Engineer: What is the target, and where is the site?

Analyst: It is a bacterial toxin, possibly just one domain of it. The site spans a helical stretch rich in basic residues and some nearby loops.

Engineer: The binder is a nanobody, numbered sequentially along its chain, as is the target.

Target sequence: MKQIRFNQDKNKKLKLTRGISFDEIAEIIKKVKTTTIEHPNKERYPKQRILLAKIRNHIYAVPFVEEVEYIFLKTIYPSEKYTKKLLKVK

Starting nanobody: QVQLVESGGGLVQAGGSLRLSCAASESLSSFEDIGWFRQAPGPEREFVATIDGEYGGLYYRNSVKGRFTISRDNAKNTVYLQMNNMKPEDTAVYYCAADLKDDPKISLSDLYWGQGTQVTVSS

This is the structural model for those sequences.
Amino acid sequence: MKQIRFNQDKNKKLKLTRGISFDEIAEIIKKVKTTTIEHPNKERYPKQRILLAKIRNHIYAVPFVEEVEYIFLKTIYPSEKYTKKLLKVK
Amino acid sequence: QVQLVESGGGLVQAGGSLRLSCAASESLSSFEDIGWFRQAPGPEREFVATIDGEYGGLYYRNSVKGRFTISRDNAKNTVYLQMNNMKPEDTAVYYCAADLKDDPKISLSDLYWGQGTQVTVSS
């Protein structure tokens, strides 16, 4: 598994303003197989892909850039689309 | 020079509902995050709910999930917090807070804050 990197200041901000962190995402990636999808806006973000991580009963989208030696996580947001698709929430 | 003005606070009985409004002096698209924090008697403001400006993601503190709904009206530069099934522990000063996309902040004290609106839930 590649090294997981992220901006520490962004991580602090995510904890403070969203109640979620890259540290939680990194733990999930190490423990379970995660799904990766293409970024829906390839024109603006041609190098980014999205990790889908389950946290409790929601799917979170984690845009990232993959390099040879590491992946770099950009941010974390919930995905209503994939929560409905993958967790069969009505 | 971001300005955030809260309104809609007041007294409500347990089980009741209130809707808070936060009018922003700038387009909501200029914020990385905008949302609500609260401060009960005690030292710290706690996260309640926020909206991600870029991806539209909605985030809720676990204790309010299912009872509170954050939403926005981009045409009015306004963010709302609909609070249903309110409990005495929801009593607090509610603050609107925001962070600009082009001036990222590291700590809560550096966010743009409104003046706060008192919400009191009687048992």

How are edits judged?

Analyst: Each mutant is compared with the working design, the best so far. All structures and outcomes come from a model's prediction of the interface, not from measurement. The starting nanobody has no reliable pose on the toxin.

Engineer: What does G57L do in the nanobody's CDR2?

Analyst: It ranks lower. Neither version docks convincingly, so contacts cannot explain why.

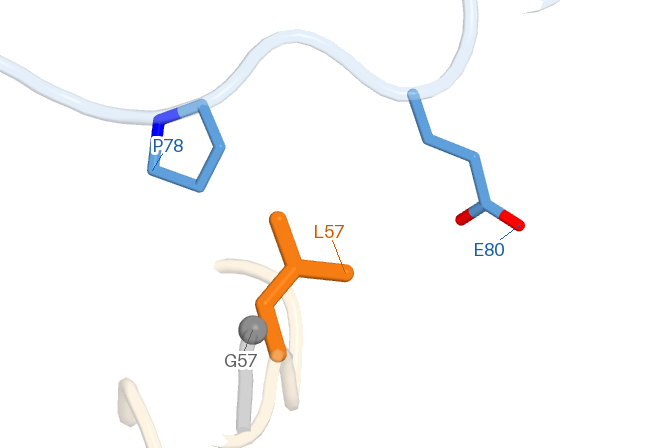
G57L near target Pro78 and Glu80, with the old binder laid onto the new pose, the old side chain gray, the new one orange and target residues blue. Dashes in these pictures mark polar contacts in a single prediction; a bond that most other predictions lack is treated as absent in the text.

Engineer: And G57D, an acid at the same position?

Analyst: The calculation disfavors it too, and the pose stays uncertain. With both greasy and charged replacements losing, glycine's small size or backbone freedom may matter.

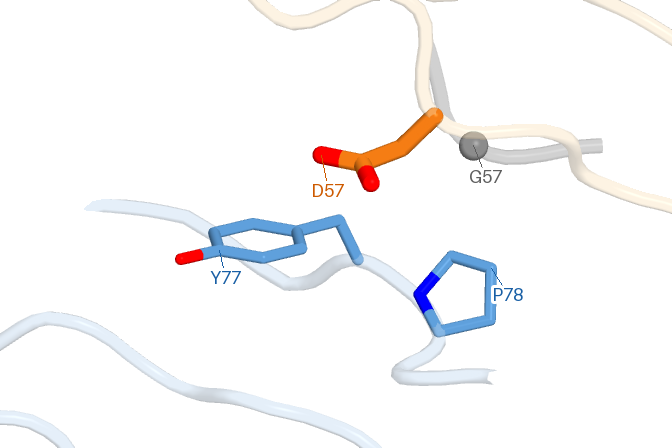
G57D with target Tyr77 and Pro78.

Engineer: What about D52H, also in CDR2?

Analyst: It is predicted to impair binding. It removes a negative charge from a binder aimed at a basic site, but there is no dependable pose to confirm that explanation.

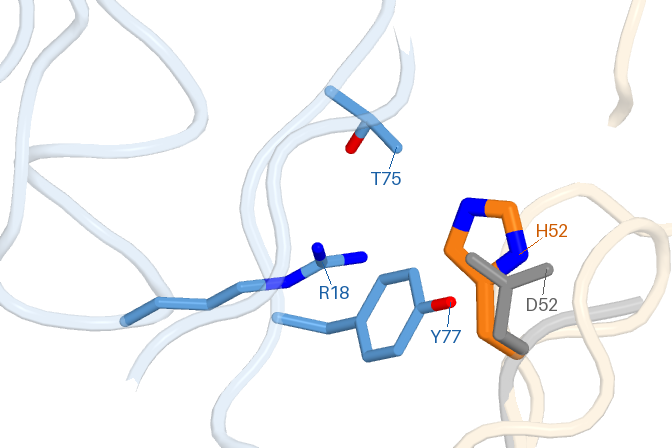
D52H with target Arg18, Thr75 and Tyr77, the old binder laid onto the new pose.

Engineer: How does D33Q in CDR1 fare?

Analyst: Predicted binding is weaker. Here an acid becomes a longer, neutral amide, and the placement remains unresolved.

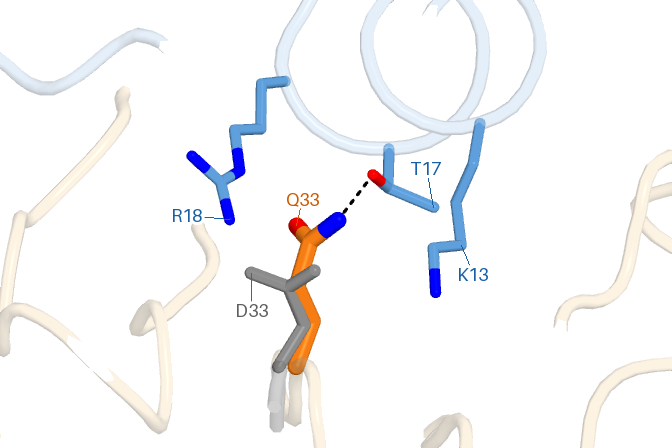
D33Q with target Lys13, Thr17 and Arg18.

Engineer: What happens with I106V in CDR3?

Analyst: It is predicted to be advantageous and becomes the working design. A credible pose appears, with the binder's Val106 resting against the target's Asp9. Valine is one carbon smaller than isoleucine, which may let the loop settle against the helix.

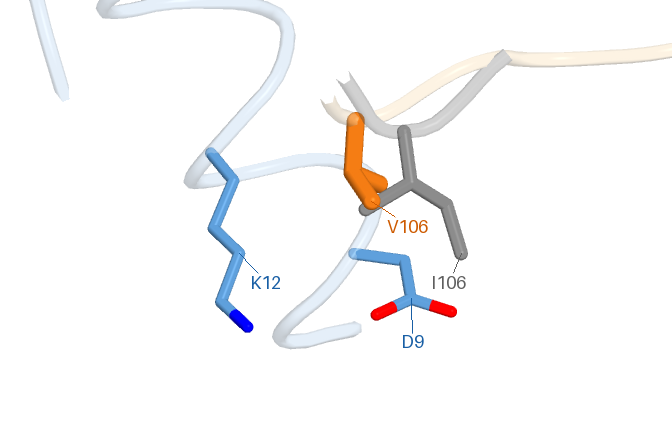
I106V with target Asp9 and Lys12.

Engineer: On that background, what about D33T+V106I+S107L?

Analyst: This mutant ranks lower. The binder's Asp33 forms salt bridges with target Lys13 and Arg18 and a hydrogen bond to Thr17. Threonine touches Thr17 and hydrogen-bonds to Arg18, but cannot pair charges. Ile106 still meets Asp9, while Leu107 finds no lasting partner. The lost charge is a plausible cause, though the edits cannot be separated.

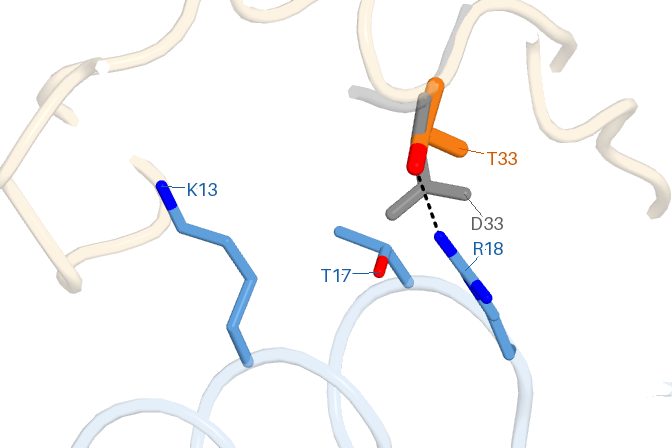
D33T with target Lys13, Thr17 and Arg18.

Engineer: What does G57F do?

Analyst: It is predicted to be severely damaging. The binder's Gly57 only grazes target Pro78, and with phenylalanine there the model can no longer place the nanobody reliably. The turn probably accommodates side chains poorly.

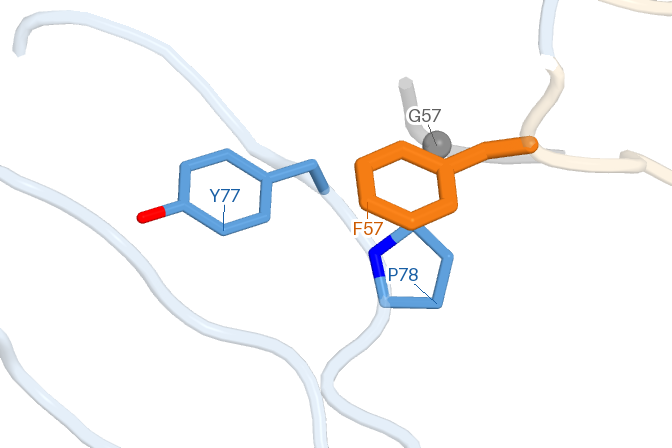
G57F with target Tyr77 and Pro78.

Engineer: How about T50L+E54V+Y55L, all in CDR2?

Analyst: The combination is disfavored. The binder's Thr50 hydrogen-bonds to the backbone of target Thr17, which a leucine side chain cannot do. The mutant docks differently: Leu50 just brushes Lys13, Val54 leaves the fringe of Arg44 and Tyr45 for Arg18 and Tyr77, and Leu55 lies against Arg18 and Pro78, whereas Tyr55 rests on Tyr77. Extra nonpolar surface does not seem to compensate for the original arrangement.

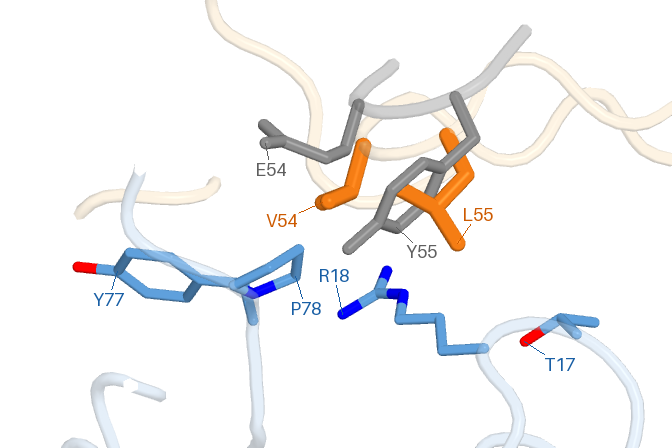
Y55L and E54V with target Thr17, Arg18, Tyr77 and Pro78, the old binder laid onto the new pose.

Engineer: And D52Q?

Analyst: Predicted binding is much weaker. The binder's Asp52 sits against target Arg18, and glutamine leaves no trustworthy pose. Since histidine also loses here, a short acid may suit this positive neighborhood.

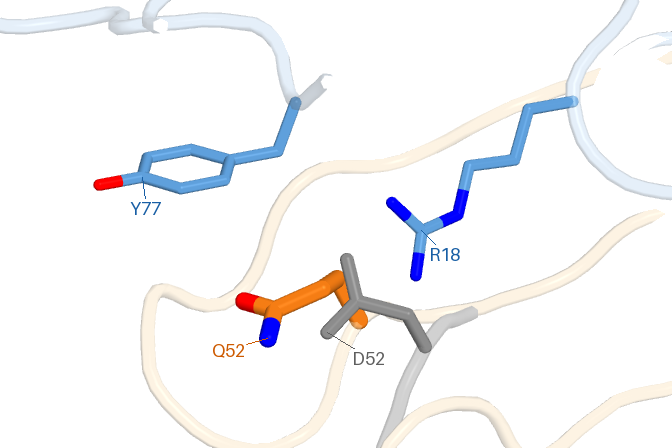
D52Q with target Arg18 and Tyr77.

Engineer: What comes of T50L+Y55T+L108F?

Analyst: It ranks far lower, and the docking becomes uncertain. The edits disturb the binder's Thr50 at target Thr17, Tyr55 at Tyr77 and Leu108 at Leu16. A lost hydroxyl, a lost ring or added bulk could each contribute.

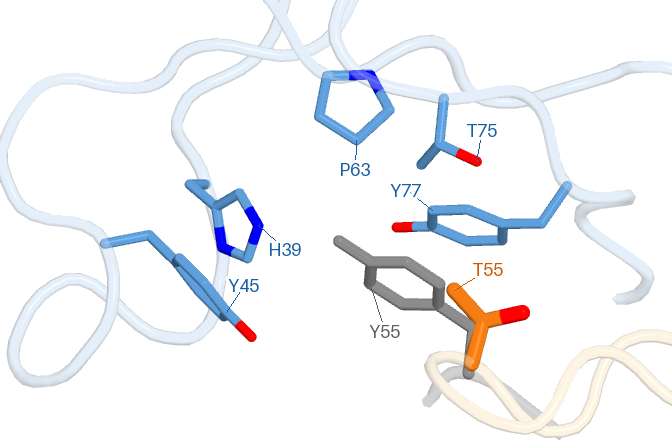
Y55T with target His39, Tyr45, Pro63, Thr75 and Tyr77, the mutant laid onto the earlier design's pose.

Engineer: What about D99L in CDR3?

Analyst: The calculation strongly favors it, so it joins I106V in the working design. The binder's Asp99 forms a salt bridge with target Lys13. Leucine gives that up while staying against the lysine, and Asp33 loses its bridge to Lys13 too. In exchange, the binder's Asp103 makes a backbone hydrogen bond with Lys13, Val106 leans on that lysine, and Leu111 reaches Thr17. Lysine has a long hydrocarbon stem, and covering it seems worth more here than pairing with its charge.

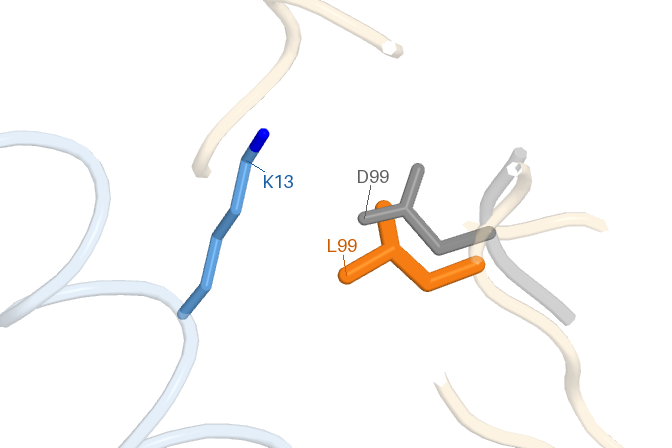
D99L with target Lys13.

Engineer: What does K101P do in the same loop?

Analyst: It is predicted to be tolerated, with no real change in rank, and is not kept. Neither lysine nor proline holds a contact with the toxin. A salt bridge appears between the binder's Glu32 and target Lys13, without evident benefit.

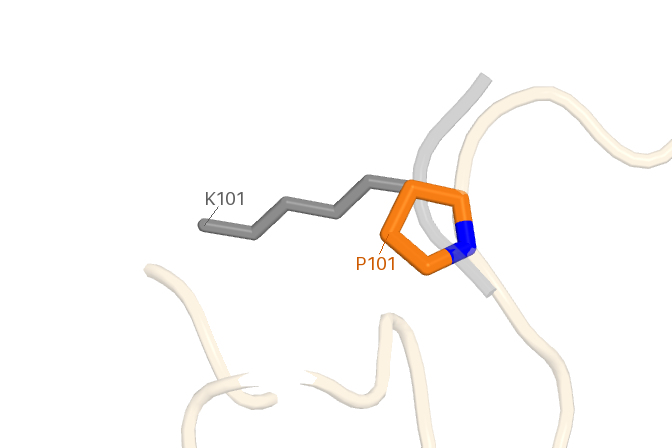
K101P, with no target residue close enough to draw.

Engineer: And L58T in CDR2?

Analyst: It ranks about level, so the working design stands. Either side chain only skims target Pro78. The binder's Tyr59 loses its hydrogen bond to the backbone of Ile76, which suggests that bond is dispensable.

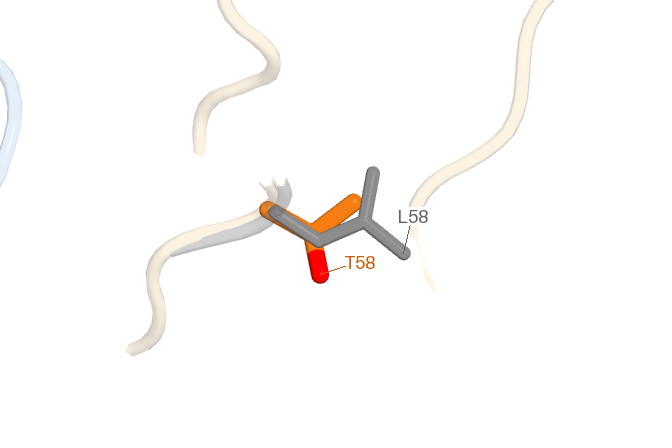
L58T, with no target residue close enough to draw.

Engineer: How does Y55R+L99D+K105T fare?

Analyst: It is predicted to impair binding. Arg55 keeps tyrosine's contact with target Tyr77, and Thr105 sits closer to Lys13 than Lys105 does. The binder's Asp99 and Asp33 regain their salt bridges to Lys13, but Asp52 leaves Arg18, and Tyr59 leaves Ile20 and the Ile76 backbone. Undoing D99L is the likeliest cause, given its effect alone.

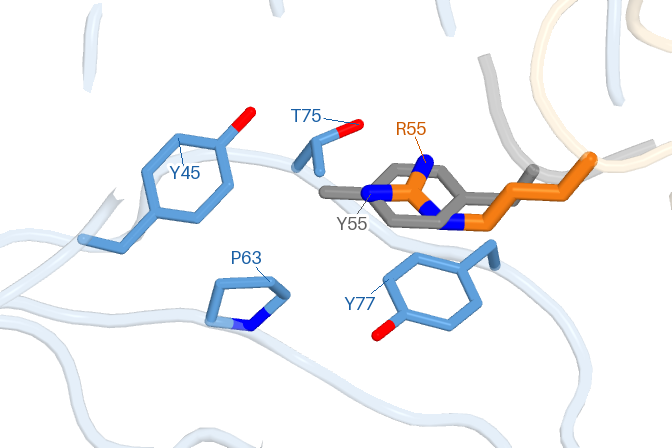
Y55R with target Tyr45, Pro63, Thr75 and Tyr77.

Engineer: What happens with L111W in CDR3?

Analyst: It is heavily disfavored. The binder's Leu111 lies against target Thr17, but tryptophan meets Lys13 instead and the pose shifts. Asp33 loses its hydrogen bond to Thr17 and its packing against Thr17 and Arg18. The binder's Glu32 and Asp33 gain salt bridges to Lys13, and Phe47 reaches Leu16, yet these do not rescue it. The large ring probably pushes the binder out of register.

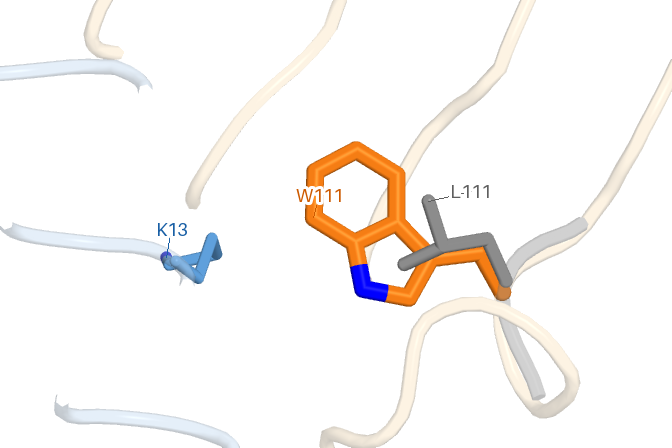
L111W with target Lys13, the old binder laid onto the new pose.

Engineer: What about Y55R+L58A+K101P?

Analyst: Predicted binding is stronger, and all three edits enter the working design. Arg55 rests on target Tyr77, as the tyrosine does before the edit; arginine's flat, charged end can suit an aromatic ring. Ala58 remains marginal at Pro78, and Pro101 has no stable contact. The binder's Leu99 now also reaches Thr17, while Asp52 leaves Arg18, Glu54 loses a hydrogen bond to Tyr45, and Tyr59 loses its bond to the Ile76 backbone. These contacts do not clearly explain the gain, and no single edit can take the credit.

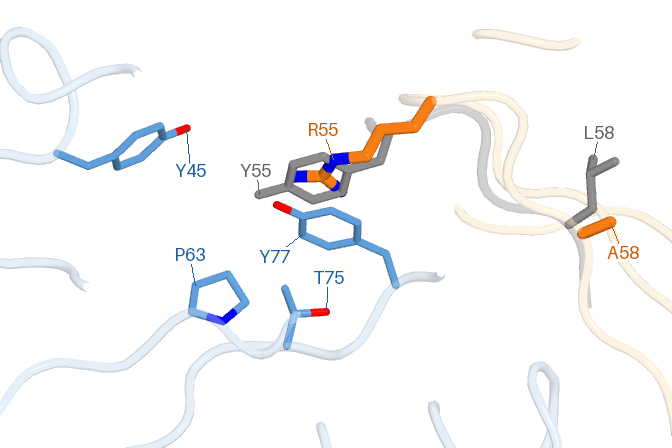
Y55R and L58A with target Tyr45, Pro63, Thr75 and Tyr77.

Engineer: And E32Q+D33Q+V106Y?

Analyst: That is predicted to be very damaging, leaving no credible pose. It neutralizes the binder's Glu32 and Asp33, which pair with target Lys10 and Arg18 respectively. It also puts a large ring where Val106 nestles among Asp9, Lys12 and Lys13. Lost attraction and crowding could both be involved.

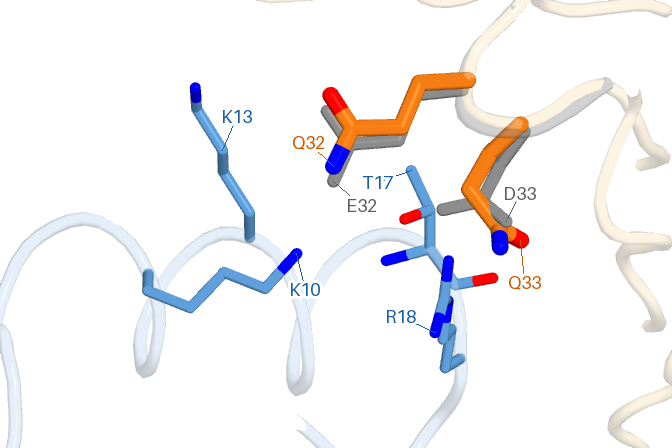
D33Q and E32Q with target Lys10, Lys13, Thr17 and Arg18, the mutant laid onto the earlier design's pose.

Engineer: How does G57K+V106L+L111V do?

Analyst: It ranks much lower, and the model cannot settle on a placement. The binder's Gly57, beside target Pro78, gains a long side chain, Val106 grows against the helix, and Leu111 shrinks where it covers Leu16 and Thr17. Each position has shown sensitivity before, so the blame cannot be assigned.

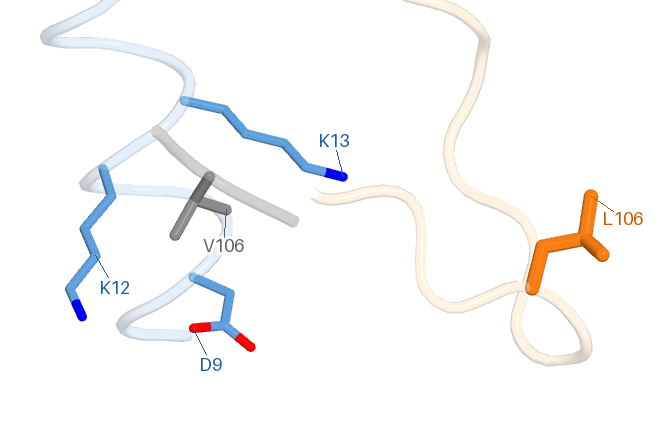
V106L with target Asp9, Lys12 and Lys13, the mutant laid onto the earlier design's pose.

Engineer: Which design is best overall?

Analyst: The one carrying Y55R+L58A+D99L+K101P+I106V. It ranks far above the start and has a confidently predicted interface.

Final nanobody: QVQLVESGGGLVQAGGSLRLSCAASESLSSFEDIGWFRQAPGPEREFVATIDGERGGAYYRNSVKGRFTISRDNAKNTVYLQMNNMKPEDTAVYYCAALLPDDPKVSLSDLYWGQGTQVTVSS

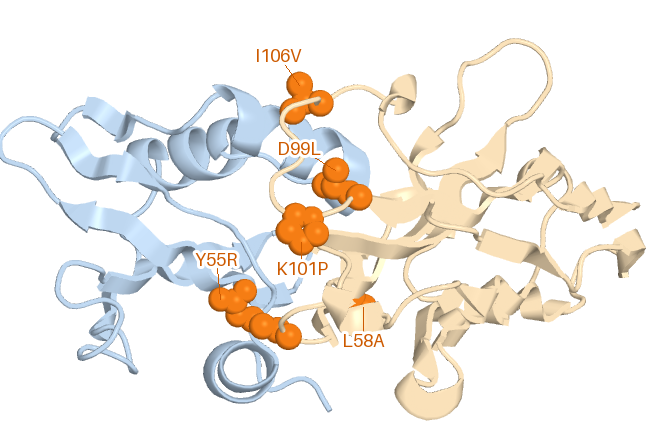
The final complex, with the target pale blue, the binder pale orange and side chains that differ from the start shown as orange spheres.

Engineer: So what does this target want from a binder?

Analyst: The predictions favor modestly sized nonpolar side chains along the toxin's helix. The binder's Leu99 covers Lys13 and Thr17, Val106 fits against Asp9, Lys12 and Lys13, Leu108 meets Leu16, and Leu111 spans Leu16 and Thr17. The evidence is clearest for Leu99 and Val106, each an improvement on its own.

Around that patch, the favored design keeps acids at binder positions 32 and 33, paired with target Lys10 and Arg18, and Thr50's hydroxyl on the Thr17 backbone. The binder's Tyr59 hydrogen-bonds to Arg18 and covers Ile20, Tyr77 and Pro78, while Arg55 lies on Tyr77. Framework Phe37 and Phe47 add packing around Thr17, though they are never varied.

Binder positions 58 and 101 look permissive. The predictions argue against replacing Gly57, neutralizing Asp33 or Asp52, adding bulk at 106 or 111, and trading the nonpolar cover on target Lys13 for salt bridges.